Side-chain swaps in a nanobody against thioredoxin

The target was thioredoxin from Bacillus thuringiensis.

Target sequence: MKVIKFFQKPCVPCNMLEDMLNGLGVKPDESYNVKEEDGMEKAGEFGVIKTPMLILLDDNGKEVQRYQGVGQTKVREILTKRGLI

Starting nanobody, numbered sequentially along the chain: QVQLQESGGGLVQAGGSLRLSCAASGGIDRFGVMAWFRQAPGKAREFAAGIFLLVDKTDYEDSVKGRFTISRDNAKNTMYLQMNSLKPEDTAVYYCAAVEKFSLDRYRRPEDYDYWGKGTQVTVSS

Modelled complex:
């Protein structure tokens, strides 16, 4: 499984998610700044319309779950399914 | 169900201005890209302006750049096209369009969009 993160700057909720991940001592498998061309292209591929966004992929790259926001319960749920916590 | 509804078309003299509105019944915050296309009599439907809603990045067809401005108001679930310095060549039916997934390399064709309004006529007299 992979966890991919979409973010931008400036973005207060994006900073809150980053702080939460840092406090847990974990990193997403991939992280995309949607203000950059490659990050925007990835956002378009996955249909990401708001940041911050976490997307959980299975081993075949199929989307299992997504969450837009900074709610600790949902973030922890995704990280647990990935095995990062 | 999402429906797009254009308004604000009409007859205007060359050099004049119009503002088109596109209201989305299900809201605009589900779309990755919204755009305005136009179709002059006897011609293909052509891209005029687009906006990538995630970051408010805009793009314009060369003949309208500097004269047209695309924008949005999430609270009103509406996209706008401000058209200034209008020319007779701008006479067309204007369509709003939207799509959820997109590519930065491919967003200027009618086939790139899944949702369409019925169109609003803009006529610019000389």
């Amino acid at each position: 499984m992979k966890v991919i993160k979409f973010f931008q700057k400036p973005c207060v909720p994006c900073n809150m998610l980053e702080d939460m991940l840092n406090g847990l001592g974990v990193k997403p498998d991939e992280s995309y700044n949607v203000k950059e061309e490659d990050g925007m292209e990835k956002a378009g591929e996955f249909g990401v319309i708001k940041t911050p966004m976490l997307i959980l992929l299975d081993d075949n790259g199929k989307e299992v779950q997504r969450y837009q926001g900074v709610g600790q319960t949902k973030v922890r749920e995704i990280l647990t399914k990935r095995g990062l916590i | 169900q999402v429906q797009l509804q254009e308004s604000g078309g009409g007859l205007v003299q060359a050099g004049g201005s119009l503002r088109l509105s596109c209201a989305a019944s299900g809201g605009i915050d589900r779309f990755g890209v919204m755009a305005w296309f136009r179709q002059a009599p006897g011609k293909a439907r052509e891209f005029a302006a687009g906006i990538f809603l995630l970051v408010d990045k805009t793009d314009y067809e060369d003949s309208v750049k500097g004269r047209f401005t695309i924008s949005r108001d999430n609270a009103k679930n509406t996209m706008y096209l401000q058209m200034n310095s209008l020319k007779p060549e701008d006479t067309a039916v204007y369509y709003c369009a939207a799509v959820e997934k997109f590519s930065l390399d491919r967003y200027r064709r009618p086939e790139d969009y899944d949702y369409w309004g019925k169109g609003t006529q803009v006529t610019v007299s000389s």

Every statement about binding here is a prediction drawn from a modelled interface, so structures and outcomes alike were computed rather than measured.

Trial 1. The binder received two swaps, Phe31Val in its CDR1 loop and Leu54Phe in CDR2. Phe31 had only grazed target Ile49, whereas Leu54 had nestled among target Val34, Met40, Ile49 and Lys50. Predicted affinity decreased, and the starting nanobody remained the working design. Val31 still grazed Ile49, and Phe54 lay against target Val34, Val48 and Ile49. Elsewhere, binder Phe52 and Phe102 lost contact with target Met40, and binder Val55 with target Lys35. The bulkier ring may have displaced its neighbours, although neither swap was tested alone.

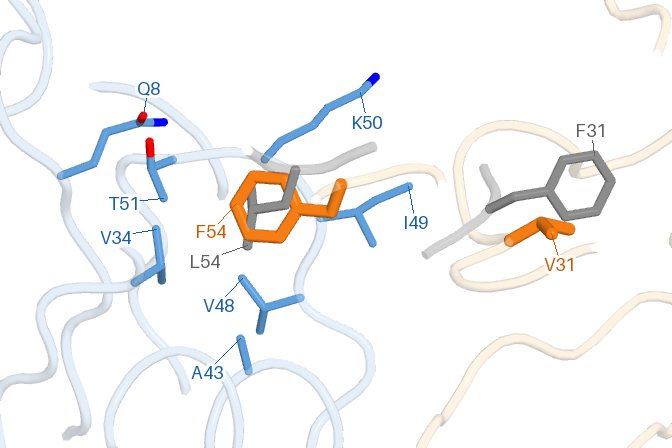
Leu54Phe and Phe31Val, with old side chains in gray, new ones in orange, and target residues including Val34, Val48 and Ile49 in blue. The close-ups each come from a single predicted structure, whose polar contacts are dashed; the discussion ignores those that don't recur across predictions.

Trial 2. Phe52Leu in CDR2 and Phe102Ile in CDR3 replaced two aromatic rings of the binder with branched aliphatic groups. Both rings had rested on target Met40, and Phe102 had also lain against target Gly44, with a hydrogen bond between their backbones. The variant came out far behind in the prediction and was dropped. It could not be placed reliably on the target, so its contacts were unknown. Aromatic rings pair well with methionine, and losing one or both plausibly weakened the hold on Met40.

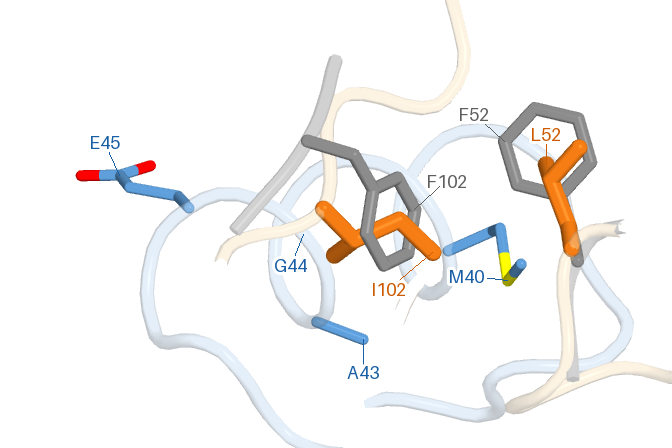
Phe102Ile and Phe52Leu, overlaid on the earlier design's pose, with target Met40, Ala43, Gly44 and Glu45.

Trial 3. This trial combined Arg30Phe in CDR1, Leu54Gln in CDR2 and Asp105Tyr in CDR3. Binder Arg30 had brushed target Ile49, Leu54 had occupied the patch around target Val34 and Ile49, and Asp105 had sat near the similarly negative target Glu41. Together the swaps were predicted to diminish binding greatly, and none was kept. No dependable bound structure emerged. Putting a polar amide into the largely nonpolar site of Leu54 was a possible cause, but the other swaps could not be excluded.

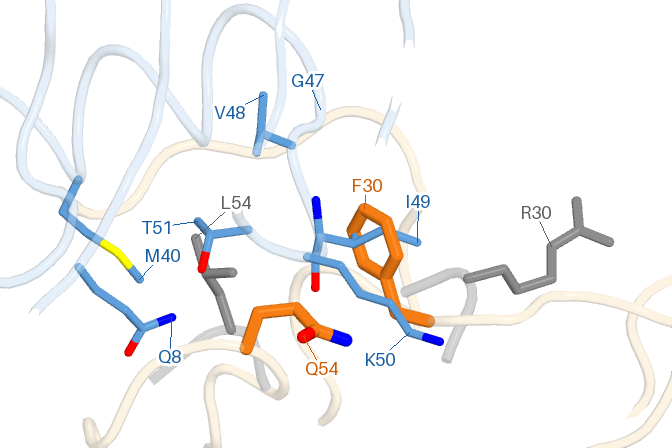
Leu54Gln and Arg30Phe, superimposed on the earlier design's pose, with target residues including Met40, Ile49 and Lys50.

Trial 4. The single swap Glu100Val changed a CDR3 residue that had made only glancing contact with target Gly47. It was predicted to boost binding, and the variant became the working design. Val100 touched Gly47 just as lightly, so the contacts did not explain the gain. One possibility was that removing a negative charge eased the approach to a target helix bearing Glu37, Glu41 and Glu45. Another was that valine favored a more suitable loop shape.

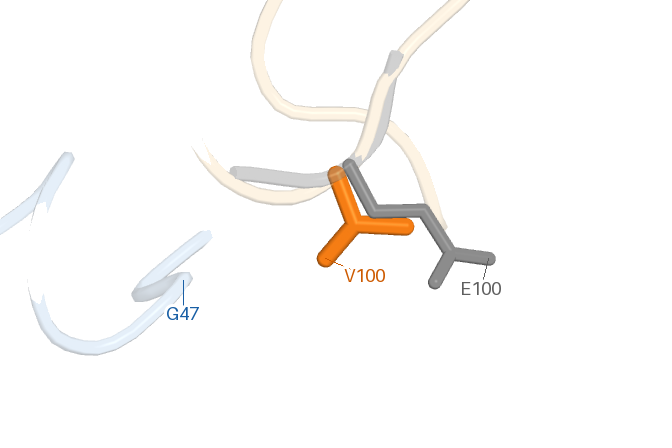
Glu100Val in the binder, beside target Gly47.

Trial 5. Lys57Arg in CDR2 was paired with Phe102Tyr in CDR3. Lys57 had made no lasting contact with the target, while Phe102 had rested on target Met40 and Gly44 and shared a backbone hydrogen bond with the latter. Predicted affinity increased, and both swaps were carried forward. Arg57 formed a salt bridge with target Glu37 and leaned on Met40. Tyr102 kept the Gly44 contacts and exchanged its packing against Met40 for a hydrogen bond to that residue's backbone. Binder Asp105 also no longer sat so close to target Glu41. Each swap preserved the character of the side chain while extending its polar reach, and either or both could have supplied the gain.

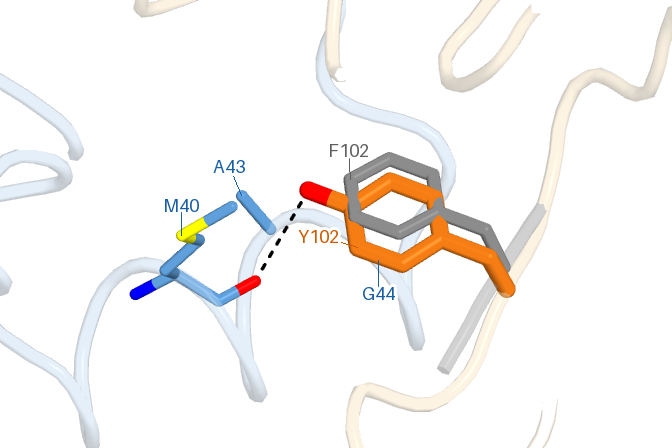
Phe102Tyr in the binder, with target Met40, Ala43 and Gly44.

Trial 6. Tyr102Ile altered only the CDR3 residue that had covered target Gly44 and hydrogen-bonded to the backbones of target Met40 and Gly44. By the model, this variant was far less likely to bind, so tyrosine stayed. Ile102 touched Met40 but made neither hydrogen bond. Binder Arg57 lost target Glu37 and Met40, and binder Lys101 lost target Phe46, although binder Leu54 gained a backbone hydrogen bond to target Gln8. Glycine leaves a flat, exposed stretch on a helix, and a ring probably fitted there much better than a branched side chain, steadying the surrounding contacts too.

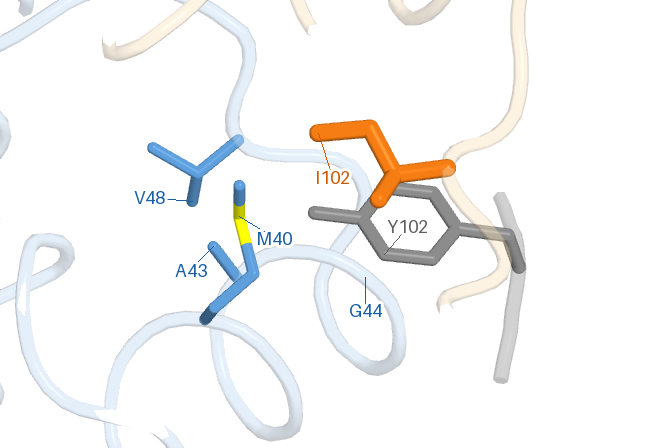
Tyr102Ile in the binder, with target Met40, Ala43, Gly44 and Val48.

Trial 7. The swaps were Leu54Pro in CDR2 and Ser103Ala in CDR3. Leu54 had pressed against target Val34, Ile49 and Lys50, and Ser103 had hydrogen-bonded to target Glu41. Predicted affinity decreased sharply, leaving the working design as it was. The modelled complex was too uncertain for contacts to be read. Proline has less reach than leucine and restricts the backbone, while alanine lacks serine's hydroxyl, so either swap might have contributed.

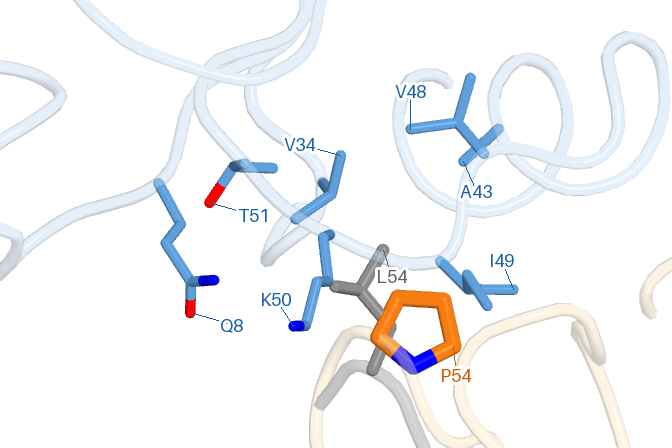
Leu54Pro in the binder, with target residues including Val34, Ile49 and Lys50.

Trial 8. Arg30Ser shortened a CDR1 side chain that had only brushed target Ile49. The variant came out about level in the prediction and was not adopted. Ser30 made the same faint contact. Since a long, charged residue and a small, neutral one served about equally, this position probably contributed little to the interface.

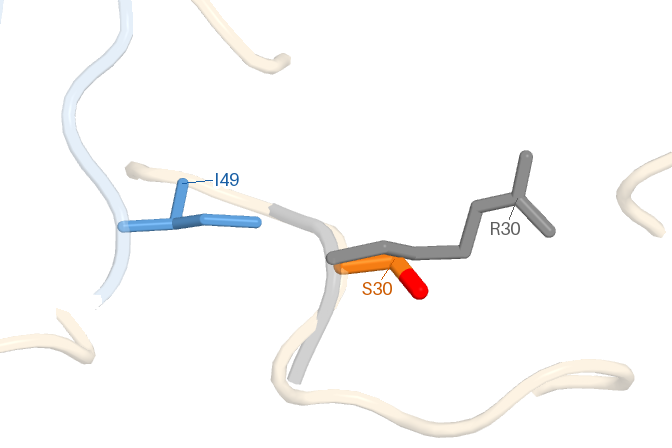
Arg30Ser in the binder, beside target Ile49.

Trial 9. Arg57Gln in CDR2 came with Leu104Ala and Asp105His in CDR3. Arg57 had paired with target Glu37 and touched target Met40. Leu104 had lain across target Glu37, Met40 and Glu41, bonding to the last through its backbone, and Asp105 had skimmed Glu41. The combination was expected to hurt and was set aside. Gln57 kept Met40 but lost the salt bridge, Ala104 kept only Met40 and the backbone bond, and His105 remained marginal. Binder Val55 and Tyr102 also lost their respective packing and hydrogen bond with Met40. A missing charge pair and thinner coverage of the helix were both plausible causes.

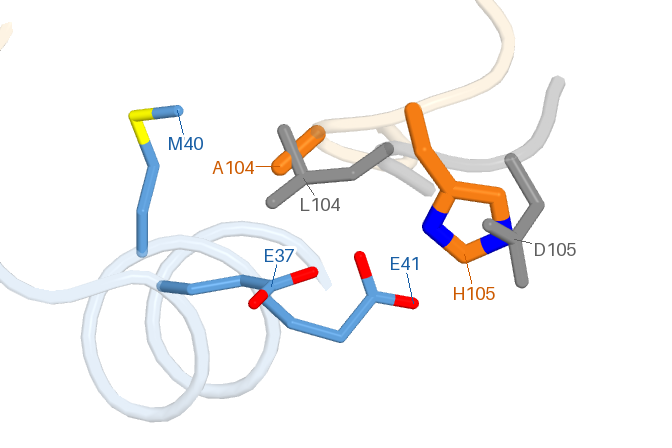
Leu104Ala and Asp105His in the binder, with target Glu37, Met40 and Glu41.

Trial 10. Phe52Ser put a small polar residue in place of the CDR2 ring that had rested on target Met40. This swap was predicted to diminish binding severely, and Phe52 was retained. The variant had no trustworthy placement on the target. Because nothing else changed, this trial isolated position 52 as trial 2 had not. The ring probably shielded the methionine, supported the binder's own loops, or did both.

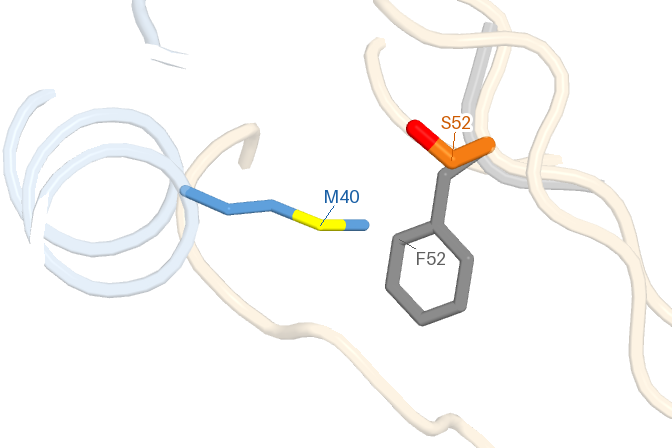
Phe52Ser, laid over the earlier design's pose, with target Met40.

Trial 11. The binder took Arg30Tyr in CDR1, with Val100Thr and Leu104His in CDR3. Arg30 and Val100 had lightly touched target Ile49 and Gly47, respectively, while Leu104 had spanned target Glu37, Met40 and Glu41. The prediction put this variant far behind, and it was discarded. Tyr30 and Thr100 stayed peripheral, and His104 kept leucine's contacts while adding hydrogen bonds to both glutamates. However, binder Tyr102 lost its bond to the Met40 backbone, and binder Asp105 drew near the negative Glu41. Those costs may have outweighed the new bonds, though the effect could not be assigned to one swap.

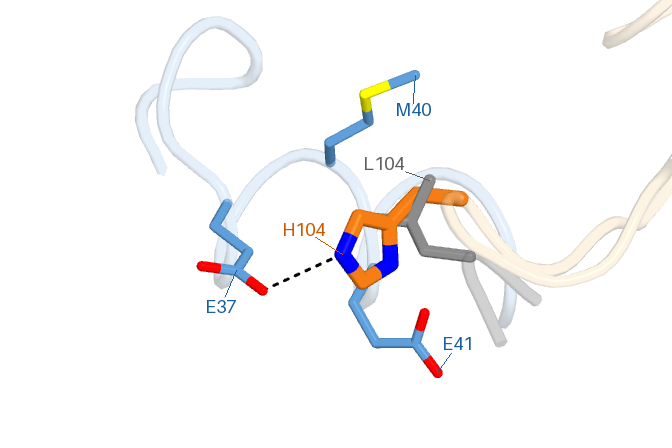
Leu104His in the binder, with target Glu37, Met40 and Glu41.

Trial 12. Arg57Tyr in CDR2 and Asp105Ile in CDR3 each removed a charge from the binder. Arg57 had formed the salt bridge to target Glu37 and leaned on target Met40, whereas Asp105 had scarcely reached target Glu41. The pair was expected to hurt considerably and was not carried forward. The model settled on no reliable arrangement of the two proteins. Loss of arginine next to an acidic residue was a reasonable suspect, consistent with trial 9, but both trials also changed position 105.

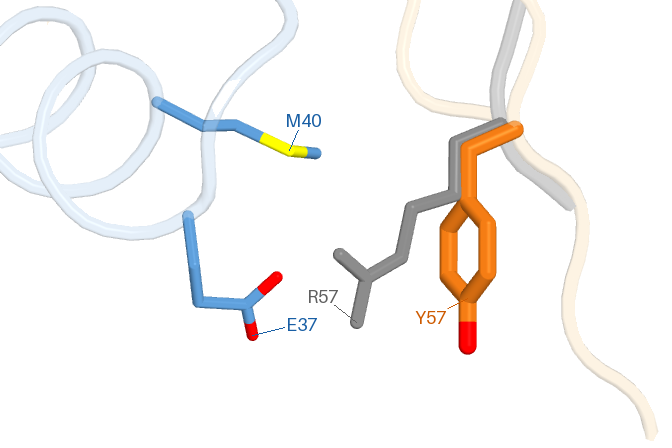
Arg57Tyr, overlaid on the earlier design's pose, with target Glu37 and Met40.

Trial 13. Asp29Ser in CDR1 accompanied Lys101Arg and Asp112Lys in CDR3. Asp29, salt-bridged to target Lys50 in the starting complex, by now only grazed target Ile49. Lys101 had lain against target Phe46, and Asp112 had made no consistent target contact. The variant came out ahead in the prediction and became the working design. Arg101 kept Phe46 and added a hydrogen bond to the backbone of target Glu45, despite approaching the positive target Arg66. Ser29 still grazed Ile49, Lys112 found no steady partner, and binder Ser103 lost its hydrogen bond to target Glu41. The gain might have come from arginine's new bond, from a more positive binder facing an acidic helix, or from both.

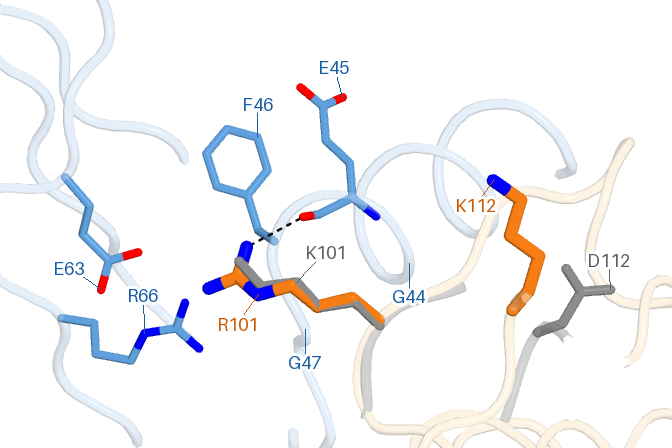
Lys101Arg and Asp112Lys in the binder, with target residues including Glu45, Phe46 and Arg66.

Trial 14. Asp105Lys reversed the charge of a CDR3 residue that, in this working design, again sat near target Glu41. Predicted affinity was essentially unchanged, so Asp105 stayed. Lys105 made no persistent contact with the target. The apparent repulsion had probably cost little, perhaps because water screened it, and reversing the charge did not create a salt bridge.

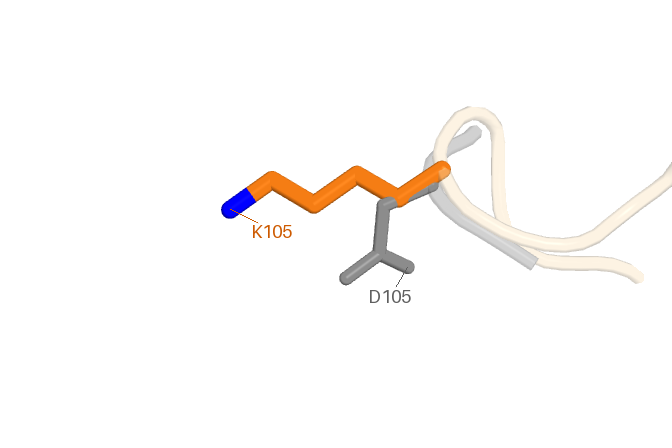
Asp105Lys in the binder, with no target residue near enough to be drawn.

Trial 15. Arg30Trp in CDR1, Val55Asp in CDR2 and Leu104Met in CDR3 were made together. Arg30 had skimmed target Ile49, Val55 had fitted against target Val34, Lys35 and Met40, and Leu104 had covered target Glu37, Met40 and Glu41. The result was much less likely to bind, by the model, and was rejected. Trp30 remained peripheral, Asp55 hardly reached Lys35 and Met40, and Met104 lost Glu37. Binder Leu54 shifted from target Val48 and Thr51 toward Met40, and binder Tyr102 lost its bond to the Met40 backbone. A carboxylate is costly to strip of water, so Asp55 may have disrupted the nonpolar packing despite the nearby lysine, though that swap was not isolated.

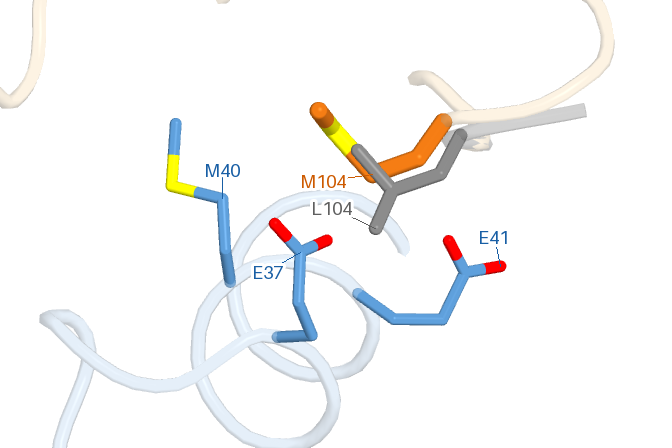
Leu104Met in the binder, with target Glu37, Met40 and Glu41.

Trial 16. Leu53Ile moved the branch point of a CDR2 side chain that had no regular contact with the target. The prediction showed little change, and the swap was not kept. Ile53 likewise stayed off the target, while neighbouring Leu54 lost its contact with target Thr51. The position seemed to tolerate a similar hydrophobic residue because it took no direct part in the interface.

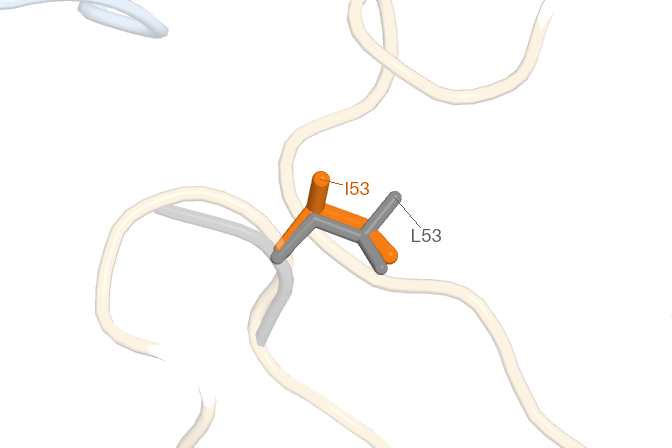
Leu53Ile in the binder, with no target residue within drawing range.

The best design overall was the working design from trial 13, which carried Asp29Ser, Lys57Arg, Glu100Val, Lys101Arg, Phe102Tyr and Asp112Lys. It came out far ahead of the starting nanobody in the prediction, and its interface was modelled with confidence.

Final sequence: QVQLQESGGGLVQAGGSLRLSCAASGGISRFGVMAWFRQAPGKAREFAAGIFLLVDRTDYEDSVKGRFTISRDNAKNTMYLQMNSLKPEDTAVYYCAAVVRYSLDRYRRPEKYDYWGKGTQVTVSS

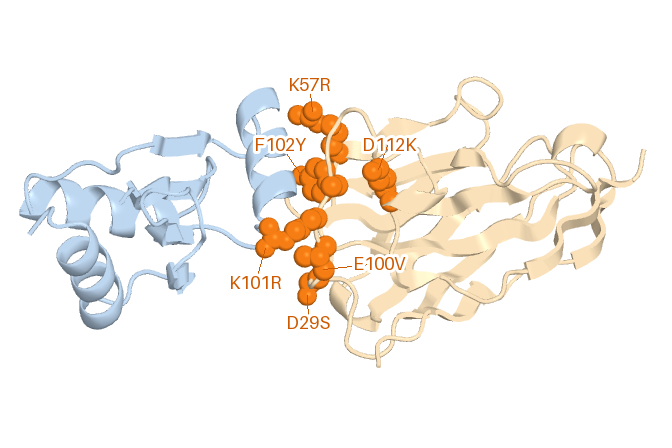
The whole final complex, with the target in pale blue, the binder in pale orange, and side chains that differ from the start as orange spheres.

The predictions favored a binder that surrounded target Met40 and covered the adjoining helix surface at Gly44. The clearest evidence, from single swaps, supported aromatic rings at binder positions 52 and 102: phenylalanine against the methionine, and tyrosine lying over the glycine while hydrogen-bonding to the target backbone. Combined swaps suggested keeping aliphatic side chains at binder Leu54 and Val55, for the patch around target Val34, and at binder Leu104, across target Glu37, Met40 and Glu41. Every variant that replaced Leu104 also lost the bond between binder Tyr102 and target Met40.

Around that core, the predictions favored valine over glutamate at binder position 100, and designs with arginine at 57 and 101, although neither arginine was tested alone. In the final model, Arg57 touched target Met40 and bonded to the backbone of target Lys35 in place of its earlier salt bridge, while Arg101 engaged target Glu45 and Phe46. Single swaps at binder positions 30, 53 and 105 made little predicted difference. The changes to avoid, by the model, were removing either aromatic ring and, less certainly, replacing Arg57 or altering the size or polarity of the aliphatic core, even where that added hydrogen bonds.